# Designing a minibinder against a plasmid stabilization protein

The target is a plasmid stabilization system protein from Alphaproteobacteria. Its binding site is a mostly helical surface of hydrophobic and polar side chains, joined by part of the C-terminal tail.

Target sequence: MIGRVRFTSQAEADLLDIWLHLAVHAGMDAADRLSRRIETACRRLGTWPELGPARREIAEDARGLVIERWIAFYRIDGADVQIVRVLDGSRDLTMLDWPAVTPPPVRR

Starting minibinder, 85 residues: MEEIRELIKEYEKKYEFTFDDEENEFLITIAQSAEKGPEAFKEVVKDYFENESEGNEEAAVIIIYILREYLKRWFKRKKEEEEEQ

Modelled complex:
């Protein structure tokens, strides 16, 4: 069974922020291509949930999938995958907040 | 402003979801900020997700979907209107 990949509201806000920044500086087509690349890479986690290595320095259940300069921080939630944050890998991530599993799953 | 209200109705139907009055006012405010430029828009969105989105994850995600579509339409419209300067 292929698990669902769900994005938290914070992960969706991260993606919007990335999109907007690139749209302003490089145009909407470039922003759309980057967003699709990130989302496509994250969708692979439905088939391959352990593709990103564990990131226990962030949290016991945290994993990180590297997509170019970005990192999708996610957790495995039963059969599903929850994308928690999508952040620039060059940032200092020592104080990244790691929320509990969000109660209602959001359809995408 | 007609555009944001049309998007709200479209997404309410698509997701079988109904925004309350506060959420509707927020979406209208965000659309007004987008007309002022991306920087103003970005600040209001950040404030919302830091202060106002707690407790309703589904609404917050749908709001982001609406805002992304609205911004895409805004960029297309502005590019077409501003051929070059």
């Amino acid at each position: 069974m292929i698990g669902r990949v769900r994005f938290t509201s914070q992960a969706e806000a991260d993606l919007l922020d990335i999109w907007l920044h690139l749209a302003v500086h490089a145009g909407m087509d470039a922003a759309d291509r980057l967003s699709r690349r990130i989302e496509t890479a994250c969708r692979r986690l439905g088939t391959w949930p352990e593709l990103g290595p564990a990131r226990r320095e962030i949290a016991e259940d945290a994993r990180g999938l590297v997509i170019e300069r970005w990192i999708a921080f996610y957790r495995i939630d039963g059969a599903d995958v929850q994308i928690v944050r999508v952040l620039d890998g060059s940032r200092d991530l020592t104080m990244l907040d790691w929320p509990a599993v969000t109660p209602p799953p959001v359809r995408r | 402003m007609e555009e944001i209200r049309e998007l709200i109705k479209e997404y309410e139907k698509k997701y079988e979801f109904t925004f309350d009055d506060e959420e509707n006012e927020f979406l209208i405010t965000i659309a007004q900020s987008a007309e002022k430029g991306p920087e103003a828009f970005k600040e209001v969105v950040k404030d919302y997700f830091e202060n106002e989105s707690e407790g309703n994850e589904e609404a917050a995600v749908i709001i982001i979907y609406i805002l992304r579509e609205y911004l895409k339409r805004w960029f297309k419209r502005k590019k077409e209107e501003e051929e070059e300067q």

The site runs from target S9 and A13 past L16, W19 and L20 to V24 and M28, and includes tail residues P105 and R108. The binder faces it mainly with helices 3 and 4. All structures and binding effects here are computed, not measured.

Each round makes one or more swaps in the parent, meaning the best binder so far. Swapped positions always belong to the binder.

## Round 1

Problem: What follows from I to L at position 64, in helix 4?

Solution: The swap is predicted to weaken binding greatly, so the parent stays. I64 rests against target E12, A13 and L16, while leucine trades L16 for S9. The two side chains are equal in size, so leucine's different branching may fit poorly.

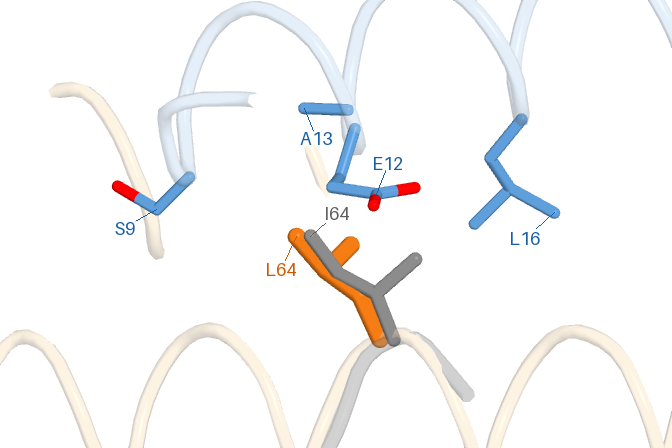
I to L at position 64, with the old side chain gray, the new one orange, and target S9, E12, A13 and L16 blue. Each close-up shows one of several predicted models, with close polar atoms joined by dashes; only those that persist from model to model count as bonds in the text.

## Round 2

Problem: How does F to W at position 75, in helix 4, fare?

Solution: Predicted binding is far weaker, and F75 remains. Phenylalanine spans target W19, L20, A23, V24 and M28. Tryptophan keeps only A23 and V24, and binder F41 loses target L20. The larger ring probably cannot settle into this hydrophobic patch.

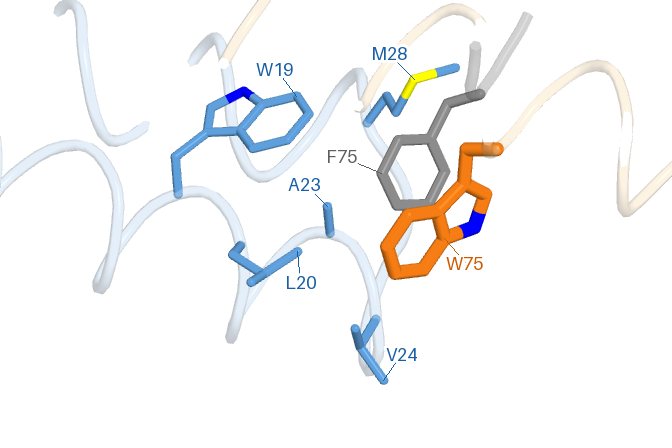
F to W at position 75, with target W19, L20, A23, V24 and M28.

## Round 3

Problem: What does F to M at position 49, in helix 3, do?

Solution: It is predicted to strengthen binding, and this design becomes the parent. F49 lies against target A13, whereas M49 also reaches S9 and Q10. A flexible chain may follow this surface more closely than a rigid ring.

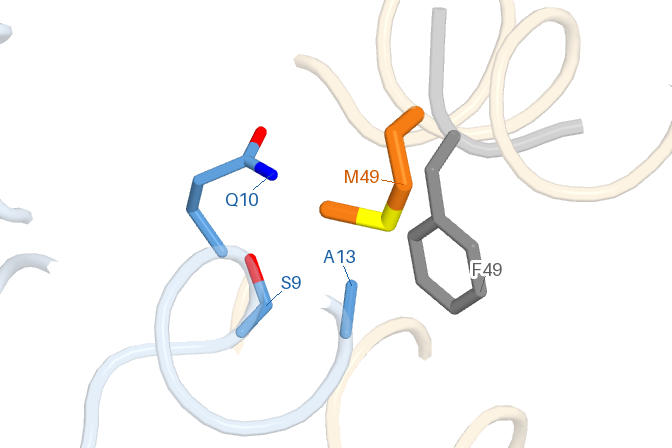
F to M at position 49, with target S9, Q10 and A13.

## Round 4

Problem: Helix 4 takes I to M at position 64 and L to M at position 71. What happens?

Solution: Together they are predicted to strengthen binding, and both carry forward. M64 keeps target E12 and A13 but loses L16, and M71 keeps target L20 but loses W19. Binder V45 now meets target L16, while binder Y65 loses its hydrogen bond to target E12. These contacts do not readily explain the gain, and neither swap can be credited alone.

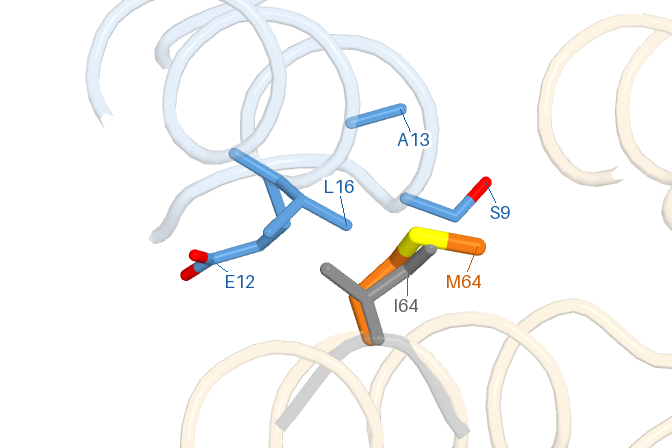
I to M at position 64, with target S9, E12, A13 and L16.

## Round 5

Problem: What comes of Y to F at position 65 with K to L at position 72, both in helix 4?

Solution: The pair is predicted to weaken binding sharply and is dropped. In the parent, Y65 touches target E12, and K72 lies on target W19 while forming a salt bridge with D32. The variant cannot be placed reliably on the target. Losing the lysine's charge is a plausible cause, though the swaps are not separated.

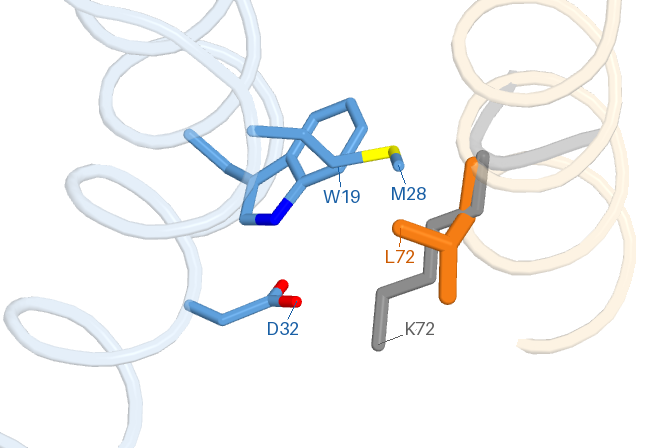
K to L at position 72, with target W19, M28 and D32.

## Round 6

Problem: How does E to L at position 57, in helix 4, affect binding?

Solution: A large weakening is predicted, so E57 stays. Glutamate hydrogen bonds to the backbone and side chain of target S9. Leucine's side chain cannot make such bonds, which may explain why no dependable bound arrangement emerges.

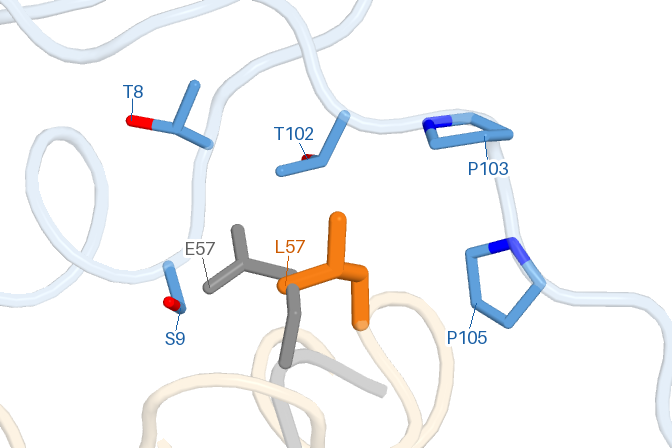
E to L at position 57, with target T8, S9, T102, P103 and P105.

## Round 7

Problem: What about Y to W at position 15, in helix 1, with E to Q at position 58, in helix 4?

Solution: Predicted binding is about the same, and the parent is retained. Y15 grazes target R108, and W15 grazes R107. E58 brushes target P105 and V106, while Q58 settles against P105. These tail contacts seem to matter little.

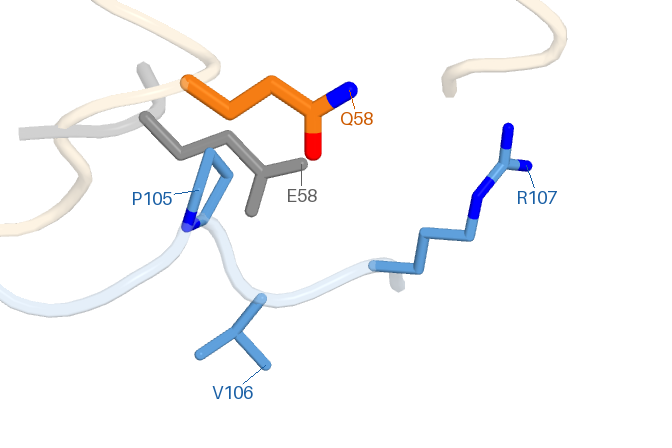
E to Q at position 58, with target P105, V106 and R107.

## Round 8

Problem: A binder loop takes E to P at position 16. What is the effect?

Solution: The swap is predicted to leave binding essentially unchanged and is not kept. E16 forms a salt bridge with target R108, whereas proline makes no lasting contact. A charge pair on a possibly mobile tail may be worth little.

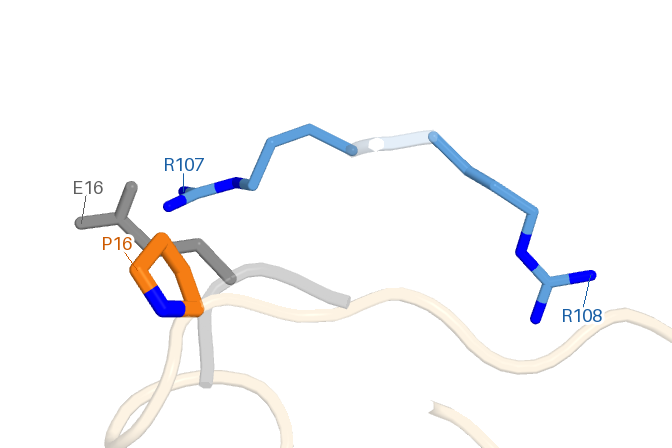
E to P at position 16, with target R107 and R108.

## Round 9

Problem: What results from V to N at position 61, in helix 4?

Solution: It is predicted to weaken binding, so V61 remains. Valine sits against target S9. Asparagine keeps that contact and adds hydrogen bonds to the backbone of target F7 and S9, while binder F17 meets target R107. The new bonds may not repay the cost of stripping water from an amide.

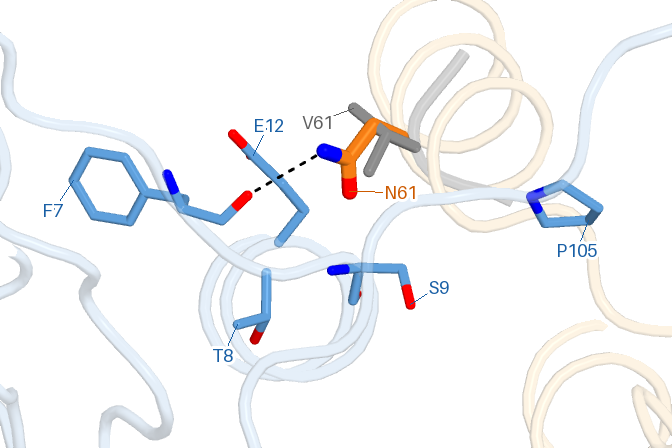
V to N at position 61, with target F7, T8, S9, E12 and P105.

## Round 10

Problem: How do A to L at position 60 and F to Y at position 75 fare together in helix 4?

Solution: Binding is predicted to weaken greatly, and neither is kept. L60 presses on target S9, which A60 only skims. Y75 holds target W19, A23 and M28 but loses L20 and V24. A hydroxyl in the hydrophobic patch, crowding near S9, or both could be responsible.

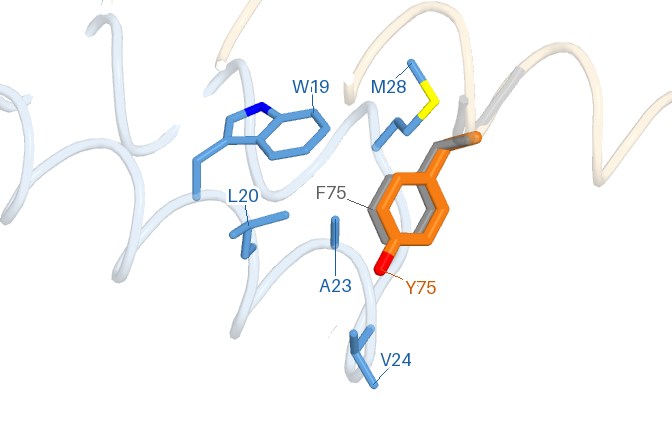
F to Y at position 75, with target W19, L20, A23, V24 and M28.

## Round 11

Problem: What does M to Y at position 49, in helix 3, do?

Solution: Much weaker binding is predicted, so M49 stays. Both residues touch target S9, Q10 and A13, so the contacts do not explain the drop. Since phenylalanine also trails methionine, this spot may disfavor rigid rings.

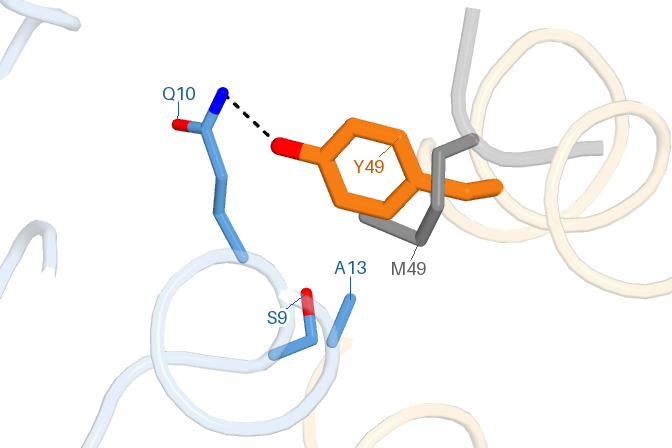
M to Y at position 49, with target S9, Q10 and A13.

## Round 12

Problem: What follows from K to F at position 76, in helix 4?

Solution: The swap is predicted to weaken binding severely and is discarded. K76 leans on target M28, but the variant has no trustworthy placement. Phenylalanine often pairs well with methionine, so the cause is unclear; added bulk or lost charge may contribute.

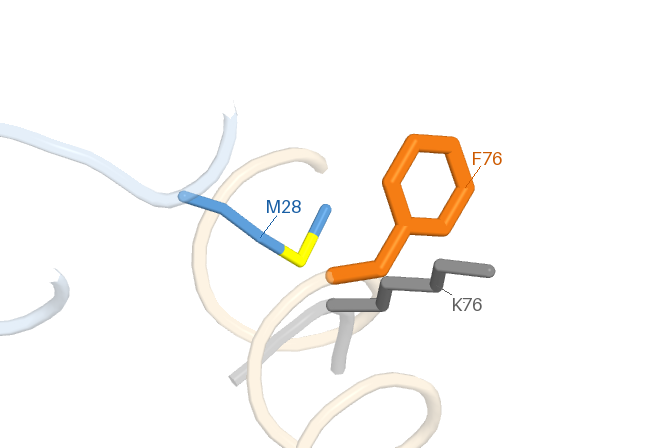
K to F at position 76, with target M28.

## Round 13

Problem: D to Y at position 47, in helix 3, accompanies M to I at position 64, in helix 4. What changes?

Solution: Predicted binding holds about level, and the parent stands. Neither residue at position 47 keeps steady contact with the target. I64 regains target L16 as binder V45 loses it, and binder E58 gains a salt bridge to target R107. Isoleucine and methionine both appear acceptable, perhaps because L16 is covered either way.

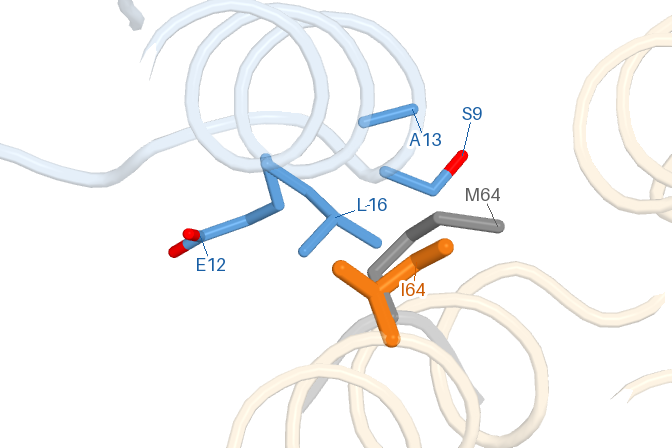
M to I at position 64, with target S9, E12, A13 and L16.

## Round 14

Problem: How does the loop swap E to W at position 16 fare?

Solution: Little change in binding is predicted, and E16 stays. Its salt bridge to target R108 gives way to a glancing touch from tryptophan, again suggesting that the bridge is dispensable.

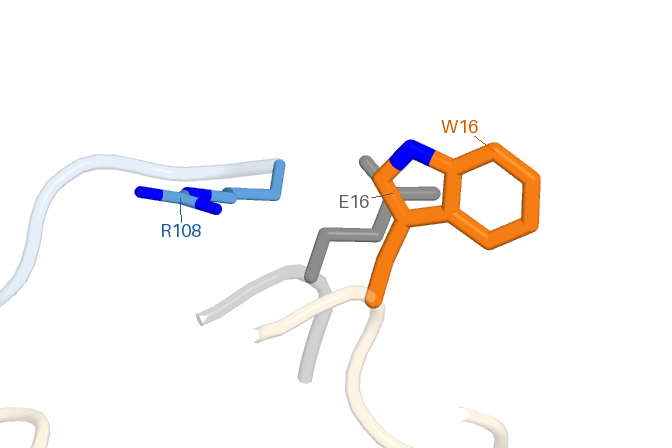
E to W at position 16, with target R108.

## Round 15

Problem: What is the effect of E to L at position 58, in helix 4?

Solution: Binding is predicted to stay much the same, so the parent remains. Leucine rests on target P105, which glutamate only brushes. Binder Y15 gains a backbone hydrogen bond to target R107, and binder E23 a salt bridge to target R108. Extra tail contacts bring no evident benefit.

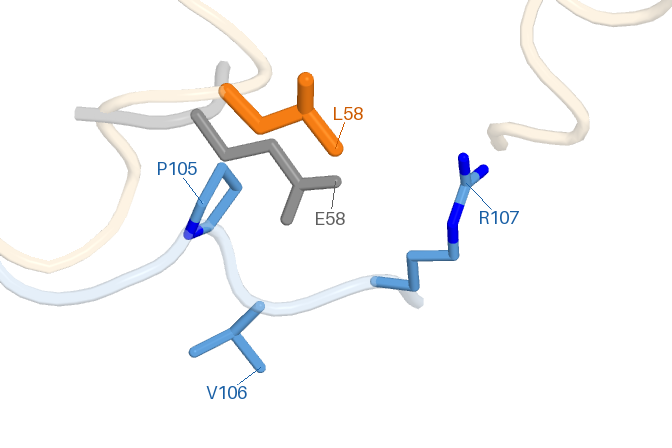
E to L at position 58, with target P105, V106 and R107.

## Round 16

Problem: What comes of E to Y at position 57, in helix 4?

Solution: This swap is predicted to weaken binding greatly and is dropped. Tyrosine gives up the hydrogen bonds to target S9 and lies against T102 and P103 instead. Neither that nor a new salt bridge from binder E23 to target R108 appears to compensate.

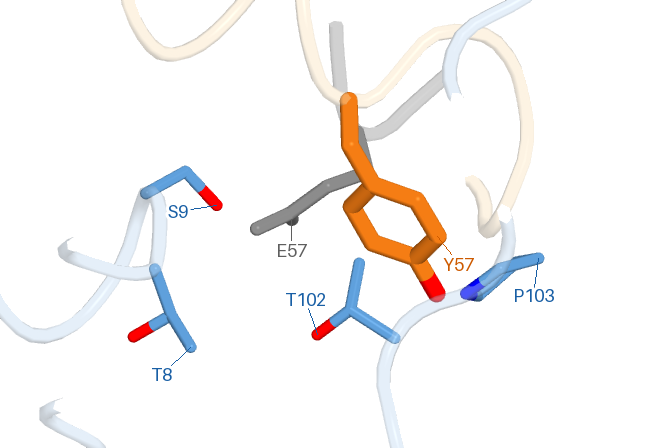
E to Y at position 57, with target T8, S9, T102 and P103.

## Round 17

Problem: What happens with K to T at position 42, in helix 3, plus E to D at position 57, in helix 4?

Solution: The combination is predicted to weaken binding and is not kept. K42 forms a salt bridge with target D17 and lies on L20, but threonine scarcely reaches either. D57 preserves the bonds to target S9 and adds a salt bridge to R6. Binder F17 and M71 pick up target R107 and W19, respectively. Losing K42 seems the likelier cause, though neither swap is isolated.

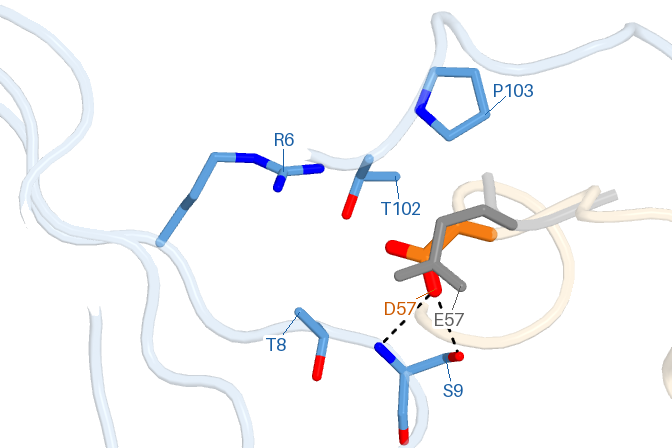
E to D at position 57, with target R6, T8, S9, T102 and P103.

## Round 18

Problem: What does the loop swap E to T at position 16 do?

Solution: Predicted binding hardly moves, and the parent stays. Threonine loses the salt bridge to target R108 and finds no stable replacement. Position 16 seems to tolerate very different side chains.

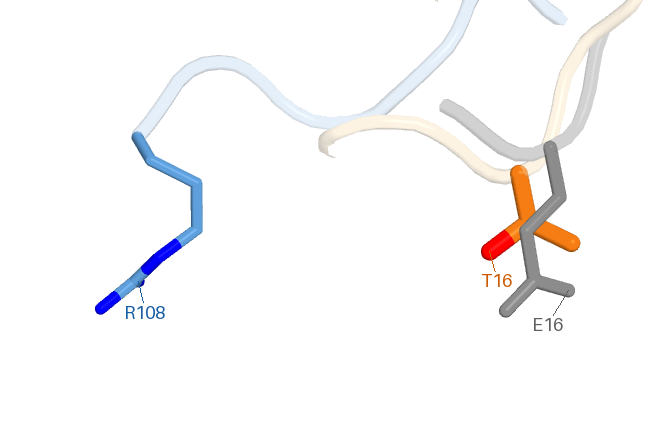
E to T at position 16, with target R108.

## Round 19

Problem: How does E to Q at position 57, in helix 4, fare?

Solution: Glutamine is predicted to weaken binding, so E57 remains. Q57 loses the hydrogen bonds and merely grazes target S9 and P105. Binder E52 now bonds to target S9, while binder V45 loses target L16. Glutamine resembles glutamate in shape, so the charged carboxylate probably matters.

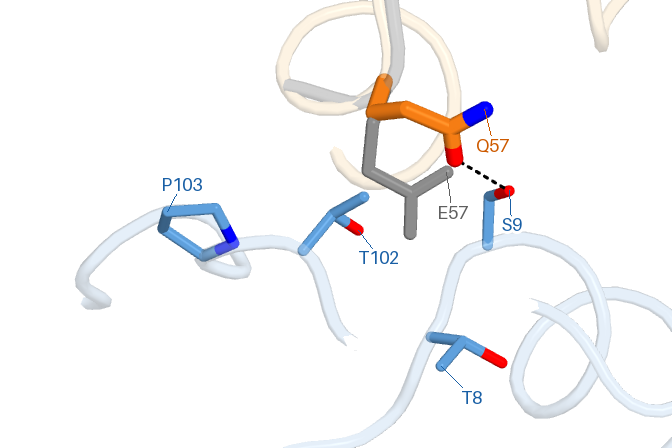
E to Q at position 57, with target T8, S9, T102 and P103.

## The final design

The best design comes from round 4 and carries F to M at position 49, I to M at position 64 and L to M at position 71. It is predicted to bind far more strongly than the start, and its interface is modelled with confidence.

Final sequence: MEEIRELIKEYEKKYEFTFDDEENEFLITIAQSAEKGPEAFKEVVKDYMENESEGNEEAAVIIMYILREYMKRWFKRKKEEEEEQ

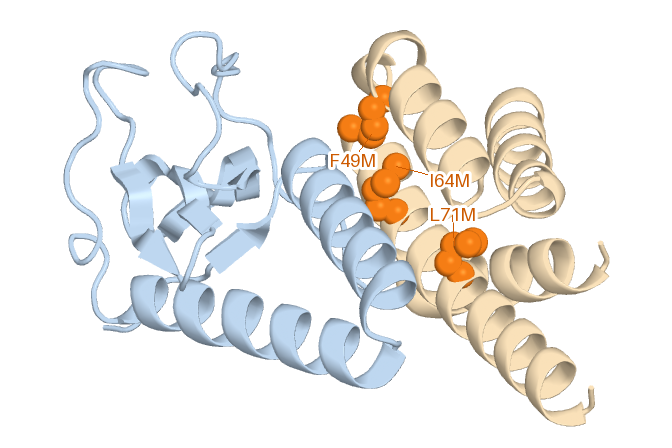
The final complex, with the target pale blue, the binder pale orange and the side chains that differ from the start as orange spheres.

## What this target wants

Around target S9 and A13, the predictions favor a hydrogen-bonding carboxylate at binder position 57, a small nonpolar valine at 61 and a flexible methionine at 49. Position 64 appears to accept methionine or isoleucine.

For the target's hydrophobic patch from L16 to M28, they favor phenylalanine at binder position 75, accompanied in the model by binder F41, V45 and M71. Binder K42, R68 and K72 border this patch, pairing with target D17, E39 and D32, respectively, although none is tested alone.

The predictions argue against rings at binder position 49, leucine at 64, uncharged residues at 57, larger rings at 75 and phenylalanine in place of K76. Swaps at 15, 16 and 58, facing the target's tail, make little predicted difference, so fit along the target's helical surface comes first.